Binder design against a Hyphomonadaceae MarR family transcriptional regulator

Target sequence: MPDTPPTQTFLQEFAVVTRKVRTLFDARVRKHEGMTQSRARLLLLLVRETRMTQGELATAMEVAGPTMARTIDSMEKAGLVAREVDVDDRRVRWVTLTDTAKKQARKVLDLSLTLQADVLKGISSEDIATTRRVLAAMIENVGEAEA

Starting binder sequence: SKFKKQYQKINKLEGKEKVSALKKMKKDAKEVKAARKAAKDSKDEKKKKKAEEDNEDILIFAYLLLEKALGNGDDENTKKAIALAREIIKIAEQ

The two are predicted to dock like this:
Amino acid sequence: MPDTPPTQTFLQEFAVVTRKVRTLFDARVRKHEGMTQSRARLLLLLVRETRMTQGELATAMEVAGPTMARTIDSMEKAGLVAREVDVDDRRVRWVTLTDTAKKQARKVLDLSLTLQADVLKGISSEDIATTRRVLAAMIENVGEAEA
Amino acid sequence: SKFKKQYQKINKLEGKEKVSALKKMKKDAKEVKAARKAAKDSKDEKKKKKAEEDNEDILIFAYLLLEKALGNGDDENTKKAIALAREIIKIAEQ
């Protein structure tokens, strides 16, 4: 039984894939004691960047500022992140991973890589490269449409 | 850290330069593995903690490099980079 009906539009198929990948990631995260979806996603964002502002994190996480603040508070209490007020702009709060967070960040990176391998199984490198080009073009088109 | 700066440099490289830099990172991973064993044998807790922290850095950055390389196509240097990143992870997990 197919997961996507053959008559769905391209954007509907795209949305279905995105939802299924997120659902699978979240299910795997739940198997790790003490790891929530929010923590896992934040660890991935921060391990890939040197630091991010709270605003940037809220945007990337697609949550309201107060929700982001509560997640960051929890992680700071657990010793996983540190906050710093920007020297030049007190409204800017930087967030970085602590050294303590590195082991948890590695676990989430491993989950992310395993998920990628499972999702891409049997898809050729050529098809993946083409798909990446298409996705990049779509992102650019959305940005132009928003202008 | 030394390994974060190494990662940032490798992440900006392409082709044979990236492969060469990953070969150096593989050598560094072997040195850290040796340091972990030496620190464990001597029971020096300060050296043991440093060696474990260095190893975690190498693991994280090798994972990030592997993640980026997967899906960059099938050219020879990309295949070599993927293979080297996987070897580094295997060394660091031992």

All structures and binding effects described here were computed, and none has been checked by experiment.

1. The first candidate put glutamate in place of Lys4, lysine in place of Asn11, arginine in place of Leu59 and aspartate in place of Asn72. It was predicted to be severely damaging relative to the starting binder, the initial template, and gave no reliable pose. Leu59, in helix 3, had rested against target Arg106, which another arginine might repel.

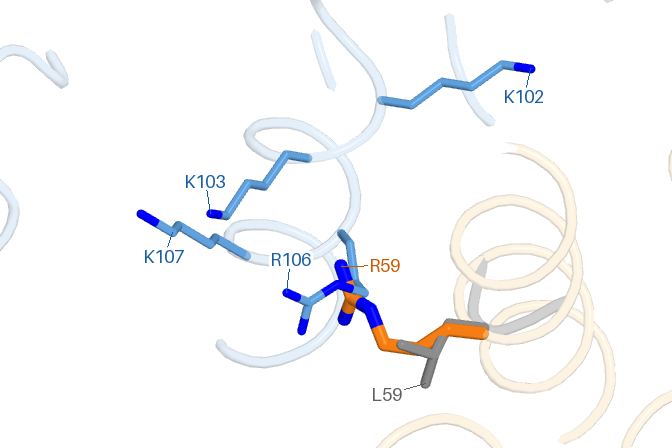
Arginine in place of Leu59, overlaid on the earlier pose near Lys102 and Arg106, with the old side chain gray, the new one orange and target residues blue. Dashes in these pictures mark polar contacts in a single prediction; the description keeps to bonds found in a majority of the models.

2. Lysine in place of Tyr63, in helix 3, was predicted to be advantageous and entered the template. It kept the packing against target Leu109, Asp110 and Leu113 and turned a hydrogen bond to Asp110 into a salt bridge, while binder Leu66 gained contact with Leu113. Pairing with the aspartate apparently outweighed the nearby positive charge of target Arg106.

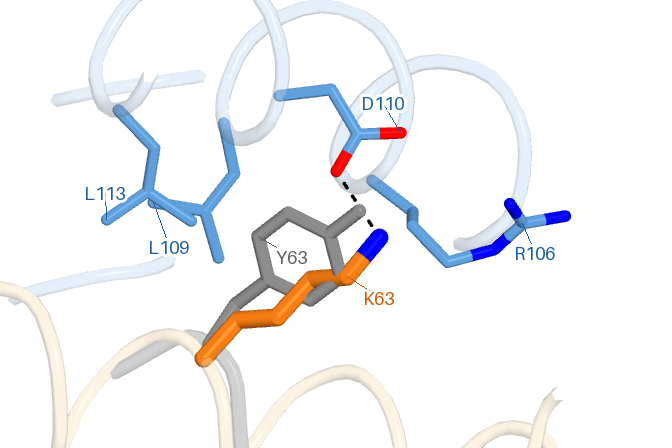
Lysine in place of Tyr63, with target Arg106, Leu109, Asp110 and Leu113.

3. Glutamate in place of Lys63, glutamine in place of both Glu67 and Asn72, and isoleucine in place of Gly73 were together predicted to be highly damaging. The binder could not be placed with confidence. Losing the charge pairs of Lys63 with target Asp110 and Glu67 with target Arg48 was a plausible cause.

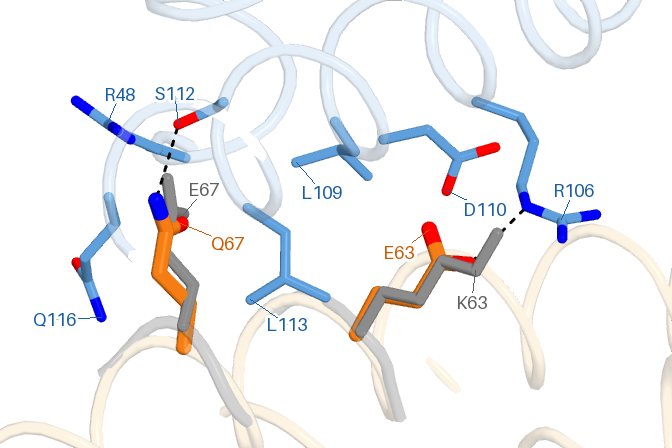
Glutamate in place of Lys63 and glutamine in place of Glu67, with target Arg48, Asp110 and Ser112.

4. This candidate combined aspartate in place of Glu56, tryptophan in place of Leu59 and Leu64, and asparagine in place of Glu67. The prediction was severely damaging, with no dependable pose. Shorter side chains may have fallen short of target Arg106 and Arg48, and tryptophan may have crowded the site where Leu64 had met target Val47, Arg48 and Leu109.

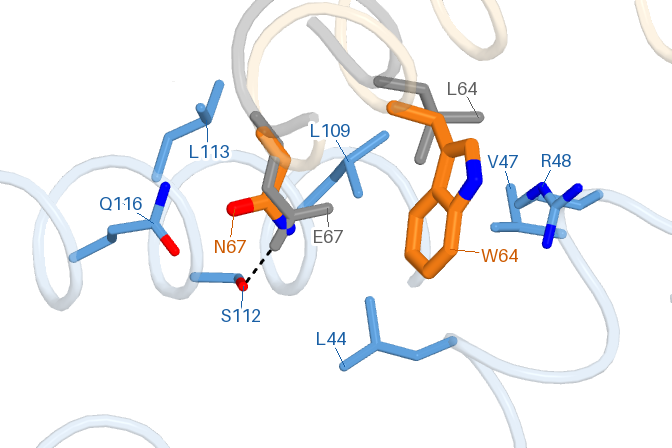
Asparagine in place of Glu67 and tryptophan in place of Leu64, with target Val47, Arg48 and Leu109.

5. Arginine in place of Glu56 and Ile60, methionine in place of Leu64 and asparagine in place of Gly73 were predicted to be strongly damaging, leaving the binding mode unresolved. Glu56 had paired with target Arg106, and Ile60 had lain against it and target Lys102. Two arginines probably suited this positive patch poorly.

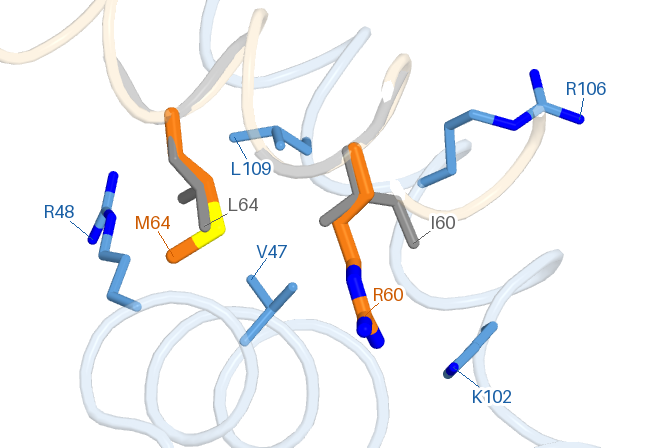
Arginine in place of Ile60 and methionine in place of Leu64, overlaid on the earlier pose near target Val47, Lys102 and Arg106.

6. With proline in place of Glu56, tyrosine in place of Leu64 and Leu70, and aspartate in place of Glu67, the candidate was predicted to be severely damaging. Tyr70 reached target Gln116 and Leu120, but the salt bridges to target Arg106 and Arg48 disappeared, and position 64 lost target Val47. Proline may also have strained helix 3.

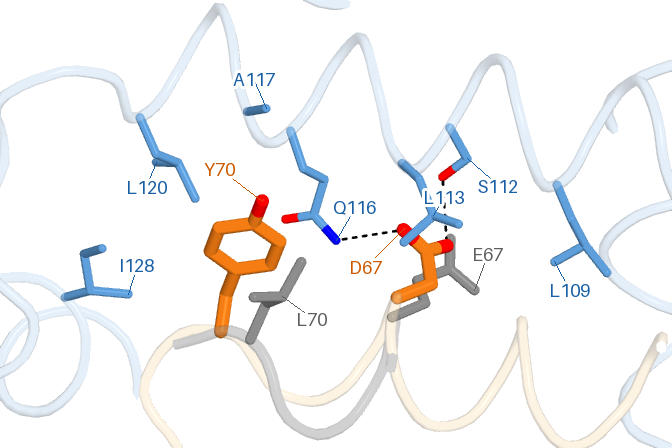
Aspartate in place of Glu67 and tyrosine in place of Leu70, with target Ser112, Gln116 and Leu120.

7. Next came glutamate in place of Lys4, phenylalanine in place of Glu56, threonine in place of Ile60 and arginine in place of Lys63, a set predicted to be highly damaging. No trustworthy pose emerged. Phenylalanine could not replace the salt bridge to target Arg106, and threonine offered less nonpolar surface, but no single substitution could be blamed.

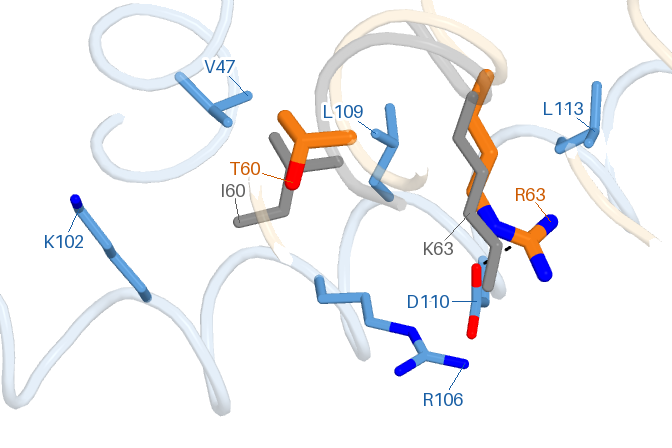
Arginine in place of Lys63 and threonine in place of Ile60, with target Lys102, Arg106 and Asp110.

8. Serine in place of Gly71, at the end of helix 3, was predicted to be damaging. Glycine had only grazed target Ile128 and Arg132, whereas serine hydrogen-bonded to Arg132 through its backbone. These contacts did not explain the decline.

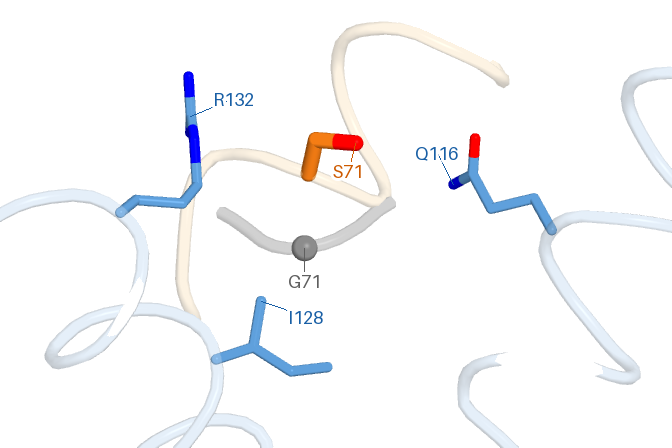
Serine in place of Gly71, with target Ile128 and Arg132.

9. For leucine in place of Ile60, the predicted effect was severely damaging. The side chain kept target Arg106 but traded Lys102 for Val47. Binder Leu64 also lost target Arg48, and binder Leu66 lost target Leu113. Since the two isomers differ in branching, shape probably helped seat the whole helix.

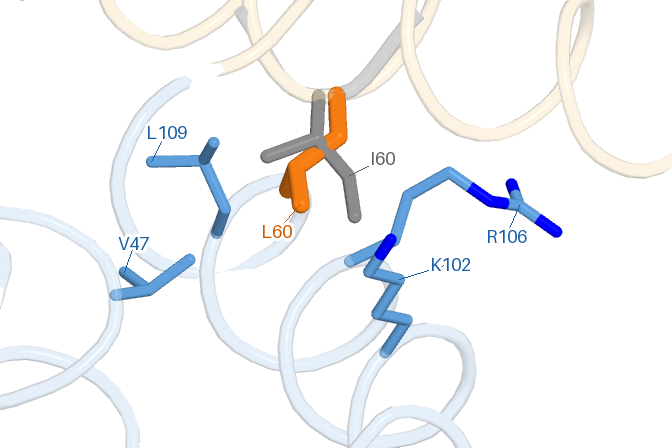
Leucine in place of Ile60, with target Val47, Lys102 and Arg106.

10. Lysine in place of Glu56, leucine in place of Asp57, methionine in place of Leu59 and isoleucine in place of Leu64 were jointly predicted to be highly damaging, and the pose was uncertain. The set removed both acids that had paired with target Arg106 and Lys102 and added a positive charge, a likely mismatch.

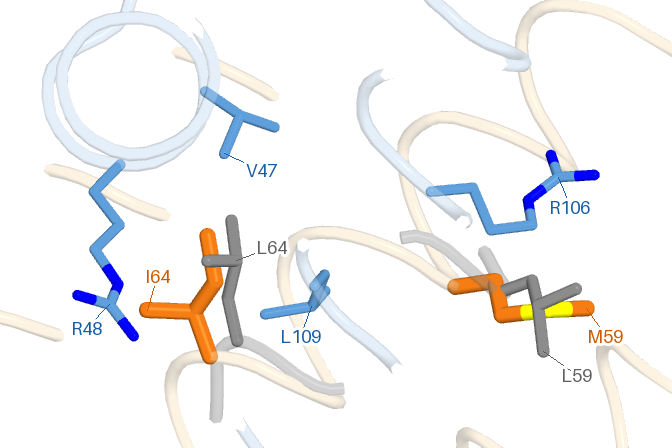
Isoleucine in place of Leu64 and methionine in place of Leu59, with target Val47, Arg106 and Leu109.

11. Tyrosine in place of Phe61, alanine in place of Leu64, serine in place of Gly71 and leucine in place of Ala85 were predicted to be advantageous, and all four joined the template. Tyr61 brushed target Val47, Ala64 retained only light contact with target Val47 and Leu109, and Ser71 hydrogen-bonded to target Arg132. Leu85, in helix 4, made no lasting contact. Binder Tyr7, in helix 1, now packed against target Arg48 and Thr50 and hydrogen-bonded to the Arg48 backbone. The smaller alanine may have let that helix approach, though its role was not isolated. Ser71 had been predicted to be damaging alone, so it either depended on context or was offset here.

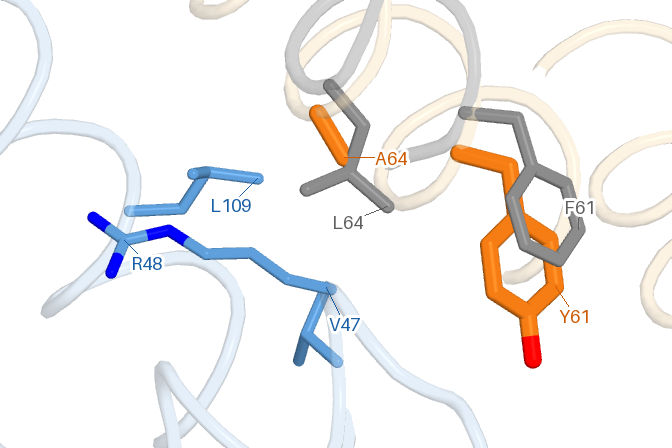
Alanine in place of Leu64 and tyrosine in place of Phe61, with target Val47, Arg48 and Leu109.

12. Serine in place of Tyr61 was predicted to be damaging. Besides the light touch on target Val47, the binder lost hydrogen bonds from Lys4 and Gln8 to target Thr50, and the packing of Tyr7 against it. The aromatic ring may have helped hold helix 1 in position.

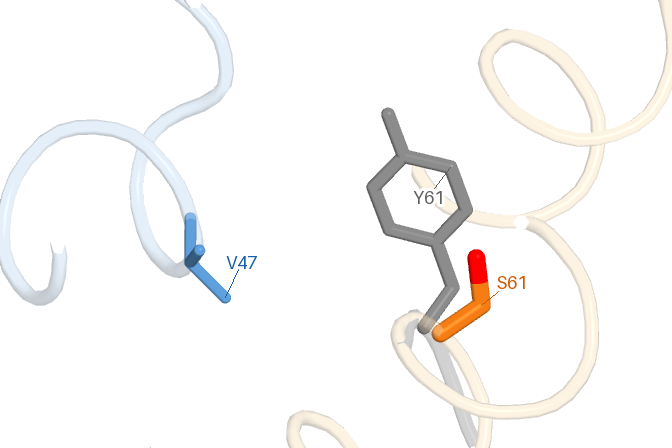
Serine in place of Tyr61, with target Val47.

13. Valine in place of Gln8, in helix 1, was predicted to be tolerated, with essentially no change, and the template kept glutamine. Valine only skimmed target Thr50, and the hydrogen bonds to it from binder positions 4 and 8 were lost. Those bonds therefore seemed dispensable.

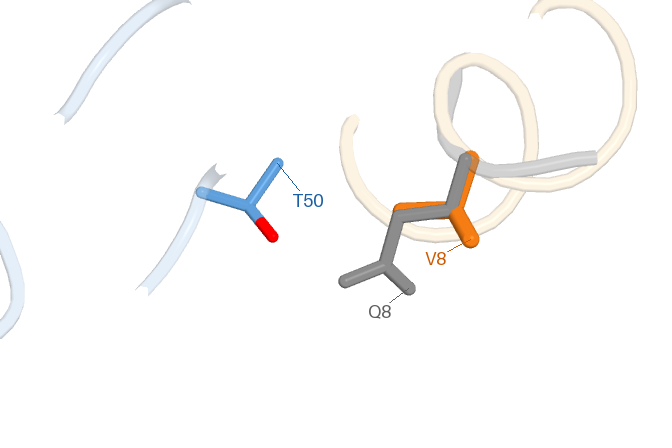
Valine in place of Gln8, with target Thr50.

14. This candidate carried alanine in place of Leu59, phenylalanine in place of Leu66 and Leu70, and aspartate in place of Glu67. It was predicted to be severely damaging. Positions 66 and 70 moved from around target Leu113 toward Val47, suggesting a displaced helix. Asp67 still paired with target Arg48 but lacked the hydrogen bonds to Ser112 and Gln116, and Ala59 no longer reached target Arg106.

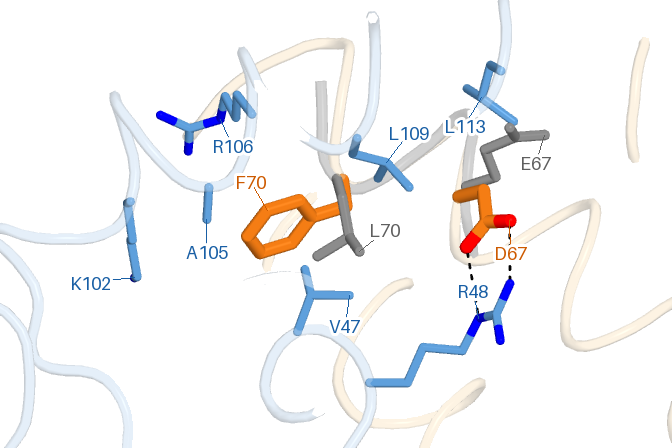
Aspartate in place of Glu67 and phenylalanine in place of Leu70, with the old binder overlaid on the new pose near target Val47, Arg48 and Leu109.

15. Tryptophan in place of Glu56 was predicted to be damaging. It packed against target Lys102, Lys103 and Arg106 as glutamate had, but could not form the salt bridge to Arg106. Charge pairing thus appeared to matter beyond packing alone.

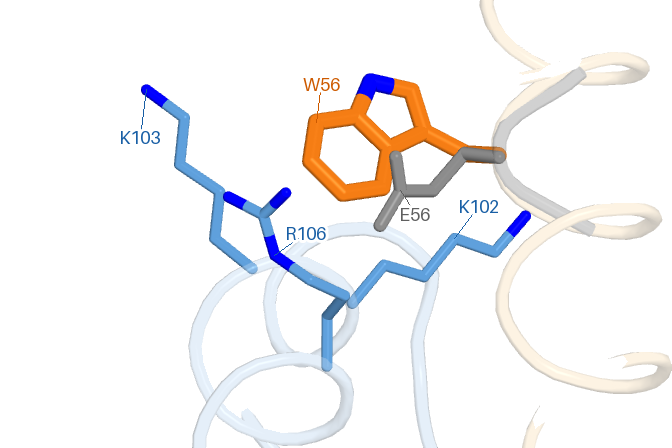
Tryptophan in place of Glu56, with target Lys102, Lys103 and Arg106.

The best design was candidate 11, carrying Tyr61, Lys63, Ala64, Ser71 and Leu85. It was predicted to be far better than the starting binder, with a confidently modelled interface.

Final binder sequence: SKFKKQYQKINKLEGKEKVSALKKMKKDAKEVKAARKAAKDSKDEKKKKKAEEDNEDILIYAKALLEKALSNGDDENTKKAIALLREIIKIAEQ

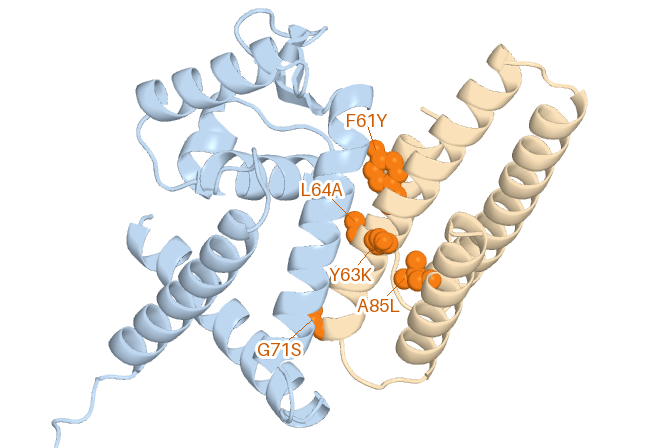
The final complex, with the target pale blue, the binder pale orange and side chains that differ from the start as orange spheres.

The predictions favored a helix 3 that matched the target's charges: Glu56 against target Arg106 and Lys63 against target Asp110, both supported by single substitutions. Asp57 paired with target Lys102, and Glu67 with target Arg48 while also bonding to Ser112 and Gln116, although neither acid was changed alone. Close nonpolar fit came from Ile60, Leu59 against target Arg106, and Leu66 against target Leu113. The favored combination also had aromatic Tyr61 and small Ala64, with Tyr7 against target Arg48 and Thr50 and small polar residues near target Arg132. Position 8 appeared more forgiving.

The predictions argued against losing the acid at 56, leucine at 60 and serine at 61. Added positive charge facing target Lys102 and Arg106, and bulky aromatics at 64, 66 or 70, also looked unfavorable, though these appeared only alongside other substitutions.